Designing a minibinder against an acyl-CoA dehydrogenase domain

A tryptophan on one of the target's helices is the landmark of this site, with two methionines nearby and polar and charged residues around them. The target is a bacterial acyl-CoA dehydrogenase/oxidase N-terminal domain-containing protein, and the binder is a mostly helical chain of 64 residues. All structures and binding outcomes here are computed predictions, with no measured affinity behind them.

Target sequence: MTGSETLESVAETHLTASDILARAKDLVPVLRERAADIEAARRLPADVVELLREAGVFRMAVPVSWGGPGMTSAQQTEVVEVLANGDASAAWCAMIGMDSGIYSHDHE

Starting binder: QSLYDIYKFIDDDESSRRFFYFVDKMLSEQGGPKRLRRILKKIYNKFKDEPSPAIEFIGKFLNN

Modelled complex:
């Protein structure tokens, strides 16, 4: 009963590089529609952030040993450019946040 | 130059460090420099009407 950890992954760790790229491409029209709202707010609205998270964008640089998708840097940058076709703010957030799961790693 | 103020809701020391890490990765890839310029051009075009050290840095980078 004591607090031994399991190695069970979060469900989002099953997204592949191609899954993430495909979901990012699907977001482009949404990002284009929301671009004026994002500019006016000077931030990504919470629902846009959630869409990016659900697409796997904030896990692109998470290592496989932590349940990440195993993407090469070329694959990661392809996704960032796709997002930039939708909205530059989203691409910026992806660029700087693609290893957001690294917080757990930094606890050492 | 620093990109600390490129976008207020994502502008901090961690964002700058991760931005430069991303740039370094792109410059080391085949085709990466061209893709980086395309990405940064879109960012510059969106934020050029809000002057900041970050946007000035990107503008200078794009003119090299």
């Amino acid at each position: 009963m004591t607090g031994s950890e399991t190695l069970e992954s979060v469900a989002e760790t099953h997204l592949t590089a191609s899954d993430i790229l495909a979901r990012a491409k699907d977001l482009v029209p949404v990002l284009r529609e929301r671009a004026a709202d994002i500019e006016a707010a000077r931030r990504l609205p919470a629902d846009v952030v959630e869409l990016l998270r659900e697409a796997g964008v904030f896990r692109m640089a998470v290592p496989v040993s932590w349940g990440g998708p195993g993407m090469t840097s070329a694959q990661q940058t392809e996704v960032v450019e796709v997002l930039a076709n939708g909205d530059a703010s989203a691409a910026w957030c992806a660029m700087i946040g693609m290893d957001s799961g690294i917080y757990s790693h930094d606890h050492e | 130059q620093s990109l600390y103020d490129i976008y207020k809701f994502i502008d901090d020391d961690e964002s700058s460090r991760r931005f430069f890490y991303f740039v370094d990765k792109m410059l080391s890839e085949q085709g990466g420099p061209k893709r980086l310029r395309r990405i940064l051009k879109k960012i510059y075009n969106k934020f050029k009407d809000e002057p900041s050290p970050a946007i000035e840095f990107i503008g200078k980078f794009l003119n090299n």

Each candidate is made from, and compared with, the best design so far, called the parent sequence. Target residues are marked as such, and all others belong to the binder.

1. What does I6V+F9E do in the first helix? Result: The candidate underperforms in silico. In the parent sequence, I6 rests against target W92 and F9 against target C93. Shortening one and charging the other plausibly weakens this nonpolar contact, but the candidate has no reliable pose to confirm it.

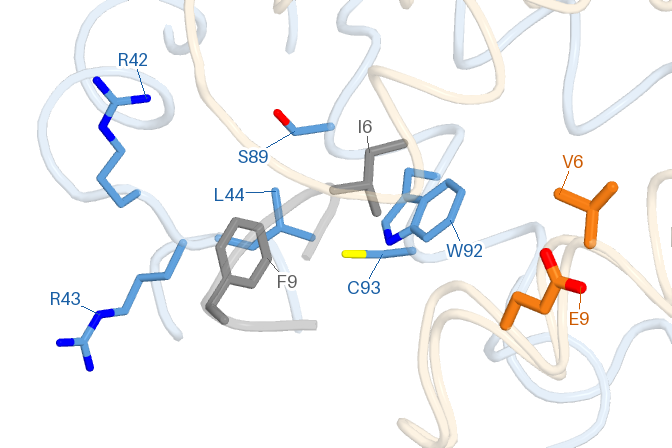
I6V+F9E overlaid on the parent pose near target W92 and C93, with old side chains gray, new ones orange and target residues blue. In every panel, a dashed line is a polar contact in that particular model; a bond that most other predictions lack is treated as absent in the text.

2. How does Y7S+F22I+I39Q+E50Y fare? Result: The predicted loss is large. F22 and I39 normally cover a patch around target V80, while Y7 leans on target R42 and E50 forms a salt bridge with it. Both nonpolar packing and a charge pair are altered, and with no dependable pose their shares cannot be separated.

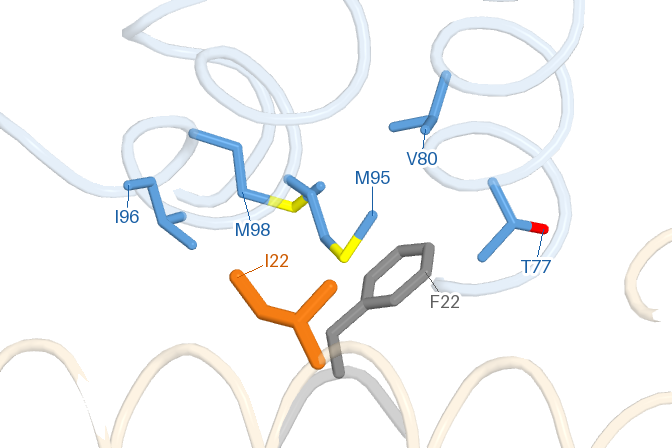
F22I overlaid on the parent pose, with target T77, V80, M95 and M98.

3. What follows from F19N+F22T in the second helix? Result: This is a far poorer predicted binder. F19 lies against target W92 and M95, and F22 against target T77, V80, M95 and M98. Small polar side chains probably cannot cover this greasy surface as the rings do, and the model finds no convincing placement.

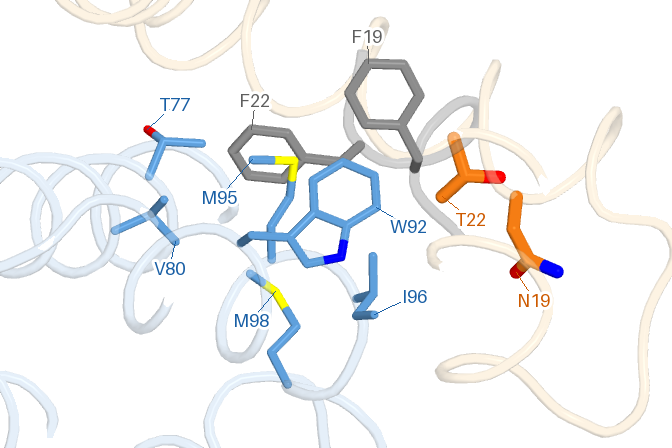
F19N+F22T overlaid on the parent pose, with target W92, M95 and M98.

4. What is the effect of R38A+I39Q in the third helix? Result: The predicted effect is strongly negative. Alanine cannot keep the salt bridge from R38 to target E81, and glutamine brings a polar amide where I39 meets target V80 and E81. Either could explain why the pose becomes uncertain.

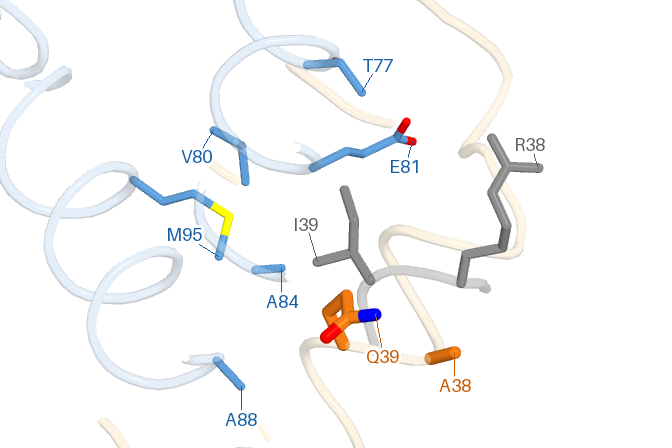
R38A+I39Q, with target V80 and E81.

5. How does I6F+F9M+R38K+K42A compare? Result: It is a poorer predicted binder. F6 and M9 are nonpolar, yet neither keeps the old contact with target W92 or C93. K38 retains the positive charge but trades the bridge to target E81 for a graze of target N85. A42 gives up target A84 and only brushes target A88.

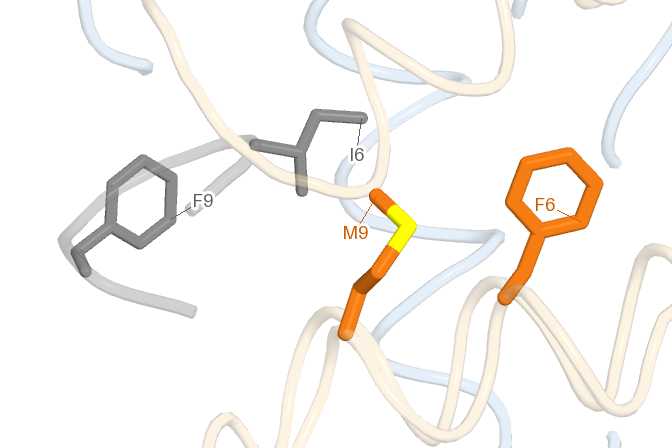
I6F+F9M, with the parent binder overlaid on the candidate's pose.

6. What happens with F9L+K25R? Result: The candidate outperforms in silico and becomes the parent sequence. L9 only skims target C93, so it adds no obvious packing. R25 keeps the lysine's hydrogen bond to target Q76 and adds one to target S73, as arginine's several donor groups allow. K42 also gains a hydrogen bond to target N85. The polar contacts are a plausible cause, though neither substitution is tested alone.

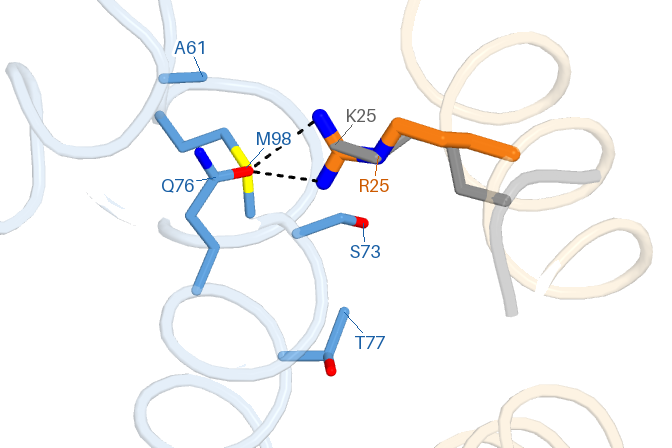
K25R, with target S73 and Q76.

7. Where does D5Y+F19V lead? Result: It leads to a large predicted loss. D5 lightly touches target R42 and R43, and neutral Y5 just reaches the latter. V19 still meets target W92 and M95, and other positions even gain packing, so the contacts alone do not explain the drop. Valine's smaller surface and lower helix propensity may contribute.

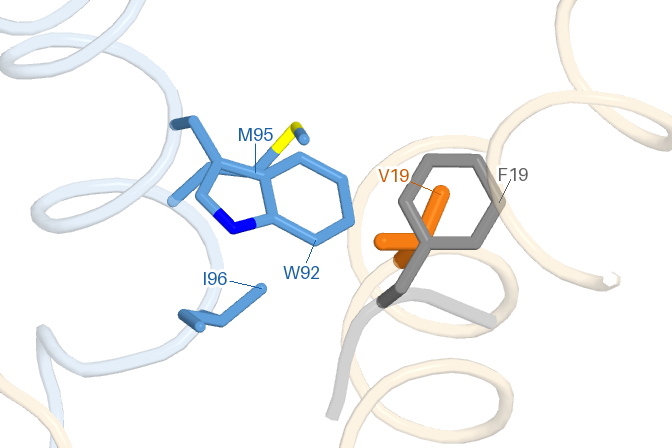
F19V, with target W92, M95 and I96.

8. What does I10L+K46N change? Result: The candidate underperforms badly in silico. I10 has no stable contact in this parent sequence, whereas K46 bridges to target D87, lies along target A88 and hydrogen-bonds to target S89. Short, neutral asparagine is unlikely to do all three, making it the likelier cause, although no trustworthy pose emerges.

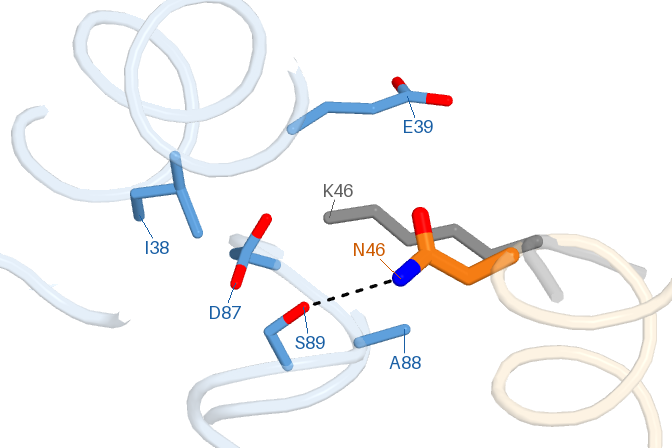
K46N, with target D87, A88 and S89.

9. How does the binder respond to Y7A+F47Q? Result: The predicted effect is negative and large. Here Y7 has no persistent target contact and F47 rests only on target S89, which seems too little to explain the result. The rings may also support the binder's own fold, but the candidate's pose is too uncertain to say.

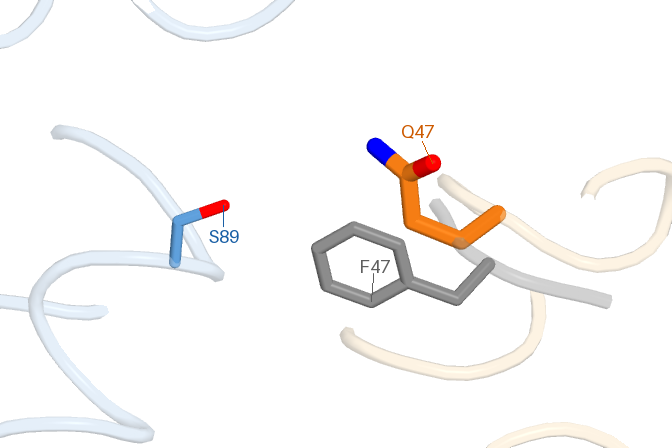
F47Q overlaid on the parent pose, with target S89.

10. What comes of D5E+L9Y+I10V+R25K? Result: The outcome is a predicted loss. Y9 gains packing on target W92, but E5 and V10 make no lasting contact. K25 loses the arginine's hydrogen bonds to target S73 and Q76 and scarcely reaches the serine. This fits a preference for arginine at 25 without isolating it.

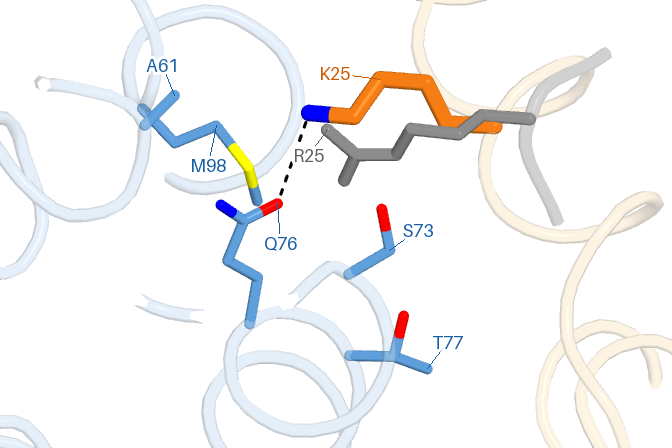
R25K, with target S73 and Q76.

11. How does D5G+Y7K+E29Y+R35K perform? Result: It underperforms in silico. G5 and K7 hold no contact, while Y29 spreads over target S73, A74 and T77, moving its hydrogen bond from the serine to the threonine. K35 keeps the bridge to target E81 but loses the arginine's packing on target T77 and E78 and its bond to the target A74 backbone. The binder shifts, also costing I6 and R25 contacts, so charge alone may not replace R35.

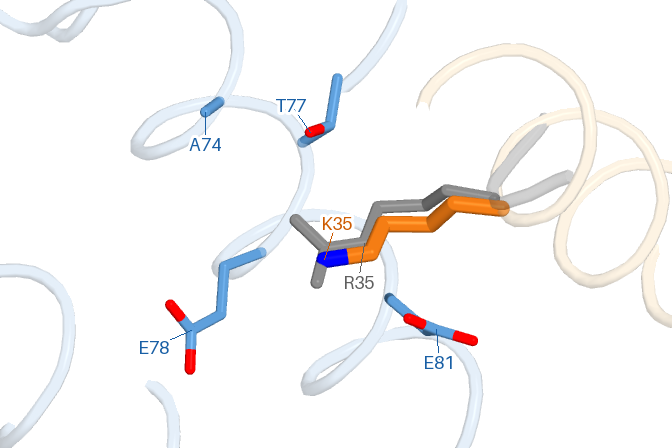
R35K, with target A74, T77, E78 and E81.

12. What does F22W+I43E do across the second and third helices? Result: It gives a much poorer predicted binder, with no credible pose. Tryptophan may be too bulky for the space F22 fills beside target M95 and M98. Glutamate puts a charge where I43 lies against target W92, which could be costly by itself.

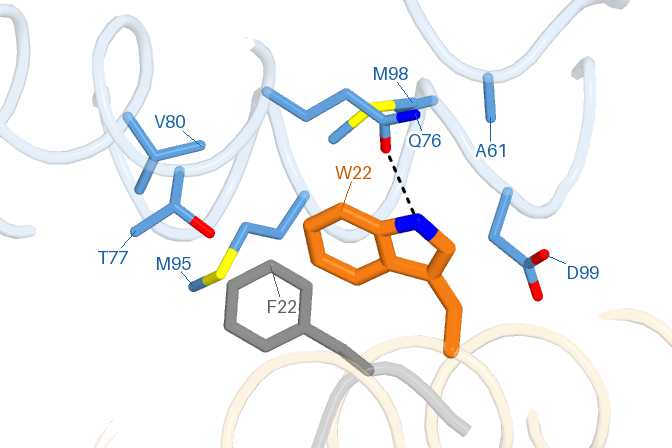
F22W, with target T77, V80, M95 and M98.

13. What is the outcome of L9F+F22L? Result: A large loss is predicted. The restored F9 settles against target I96, but L22 loses target T77 and V80 and only grazes target M95 and M98. Because the starting design already has F9, suspicion falls on L22, which is nonpolar but lacks the ring's reach.

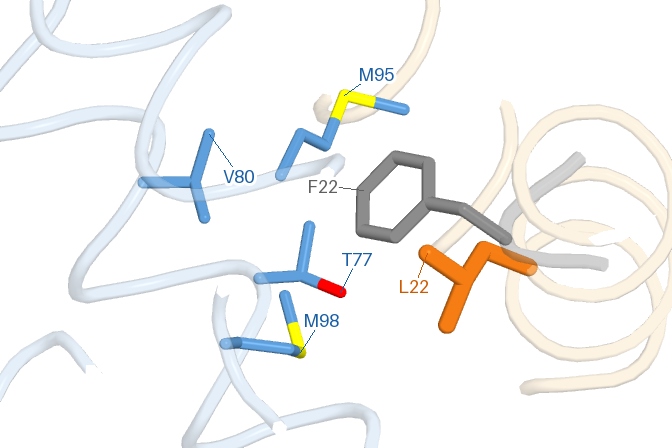
F22L, with target T77, V80, M95 and M98.

14. How does Q1R+D5Q+M26K+F47L turn out? Result: The predicted effect is negative. R1 and Q5 form no steady contacts, and L47 moves from target S89 to target W92. Where M26 rests on target T77, K26 hydrogen-bonds to target S73, Q76 and T77. However, the binder shifts, I6 leaves target S89, and R25 loses its bond to target S73. The new bonds may come at the expense of existing ones.

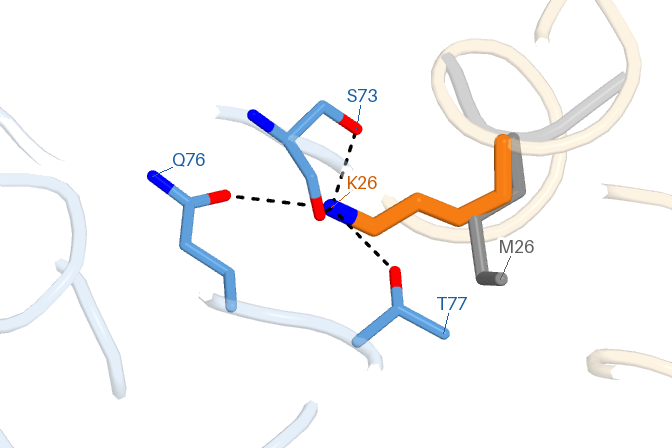
M26K, with target S73, Q76 and T77.

15. What does Y4I+Y21I bring? Result: This is a better predicted binder, and both substitutions are carried forward. Neither tyrosine engages the target steadily, and nor does I21. I4, however, makes a backbone hydrogen bond with target L44 and packs against target L44, V49 and C93. D5 gains a bridge to target R43, though K42 loses its bond to target N85. Beta-branched isoleucine favors strands, so it probably helps the N-terminus pair with the target's strand.

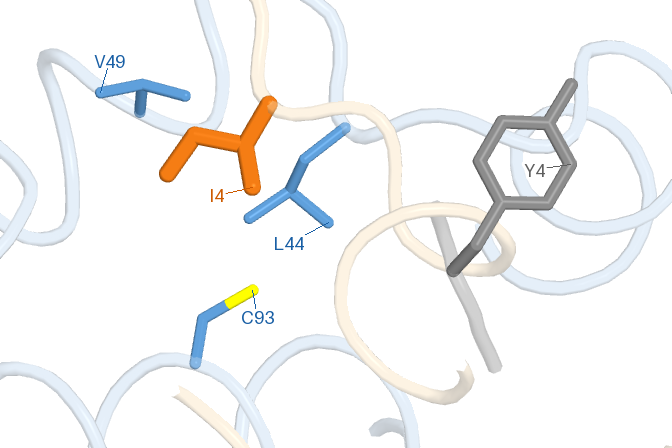
Y4I near target L44, V49 and C93, with the parent binder overlaid on the candidate's pose.

16. What happens with G32A+I43V+E50K+G59K? Result: A predicted gain makes this the new parent sequence. A32 and K59 stay clear of the target, V43 contacts target W92 more lightly than isoleucine does, and K50 gives up the bridge to target R42, which D49 holds in this design. Q30 gains a hydrogen bond to target S73, while L3, I4 and F22 lose some packing. These mixed changes do not clearly explain the gain; replacing two flexible glycines may steady the fold.

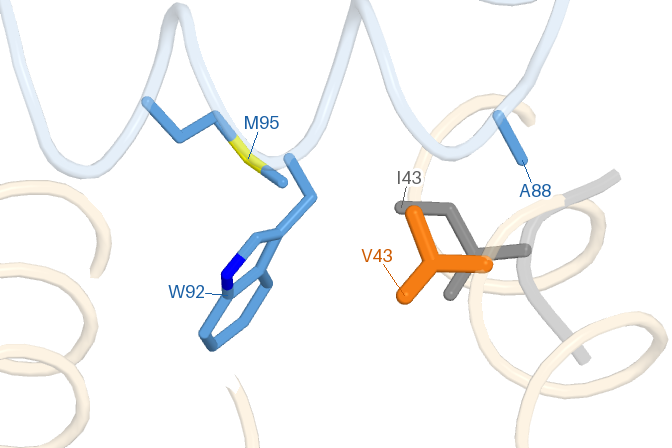
I43V, with target A88, W92 and M95.

17. How does F19M+D49L fare? Result: It underperforms by a wide margin in silico. M19 keeps target W92 but swaps target M95 for target I96, and L49 cannot maintain the bridge to target R42. Q30 and K42 lose contacts too. The missing ring and the missing charge are both reasonable explanations.

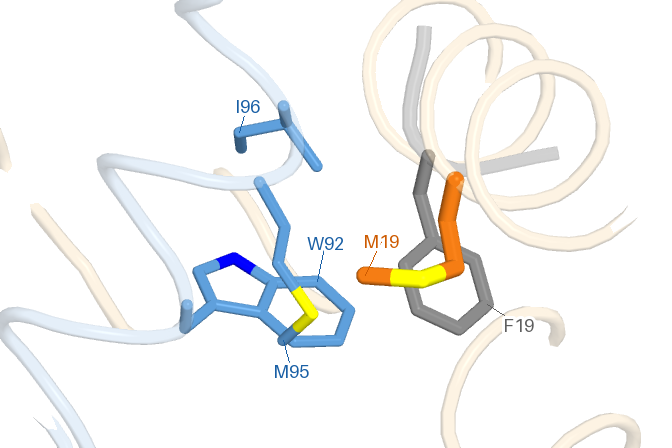
F19M, with target W92, M95 and I96.

18. What effect does K8S+K34R have? Result: Predicted binding is essentially unchanged, and the parent sequence stays. Neither lysine has a regular target contact; S8 just brushes target R42 and R43, and R34 remains free. L3 loses packing and I4 its backbone bond to target L44, so that bond may not be decisive by itself.

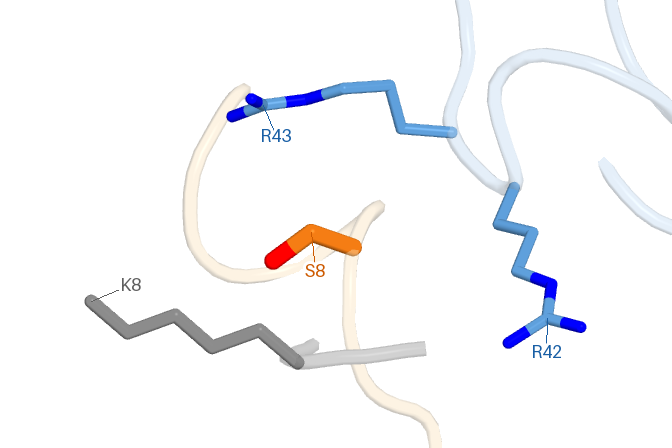
K8S, with target R42 and R43.

19. What does F19Y+R25V do in the second helix? Result: The predicted loss is large, and no reliable pose remains. Tyrosine adds a hydroxyl to the ring that sits against target W92 and M95, where it may lack a partner. Valine cannot make the hydrogen bond from R25 to target Q76. Either could be responsible.

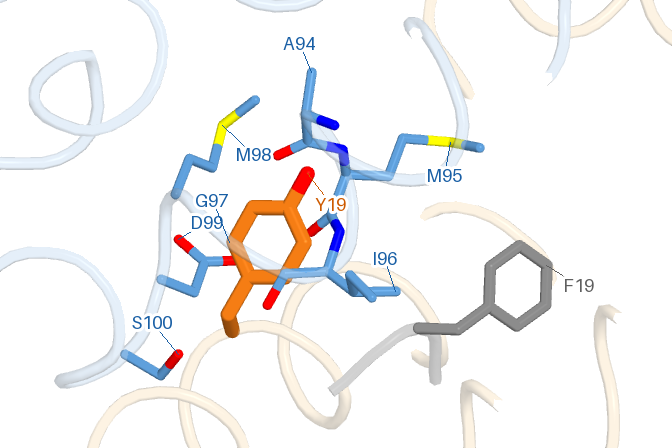
F19Y overlaid on the parent pose, with target M95, I96 and D99.

The best design is candidate 16, which carries Y4I+F9L+Y21I+K25R+G32A+I43V+E50K+G59K. It is a far better predicted binder than the start, and its interface is modelled with confidence.

Final binder: QSLIDIYKLIDDDESSRRFFIFVDRMLSEQGAPKRLRRILKKVYNKFKDKPSPAIEFIKKFLNN

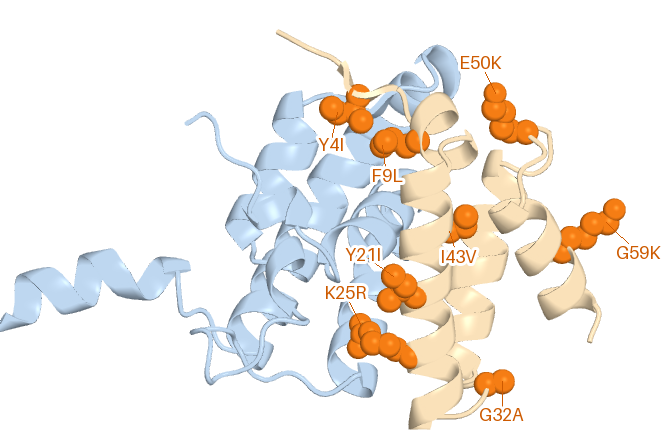
The final complex, with the target pale blue, the binder pale orange and side chains that differ from the start as orange spheres.

What does this target want from a binder? The predictions favor a nonpolar center, with F19 and F22 over target W92, M95 and M98, and I39 against target V80 and M95. Every candidate that replaces one of these three suffers a large predicted loss, although always alongside other substitutions. At the N-terminus, they favor a strand-forming hydrophobic residue such as I4 beside target L44 and V49.

Around that center, the predictions favor long basic side chains: R25 at target Q76, R35 and R38 at target E81, and K46 at target D87. Acidic D5 and D49 complement target R43 and R42, while E29 and Q30 hydrogen-bond to target S73. They argue against resizing the two phenylalanines, putting polar or charged groups at 39 or 43, swapping the interface arginines for lysine, and adding contacts that displace existing ones.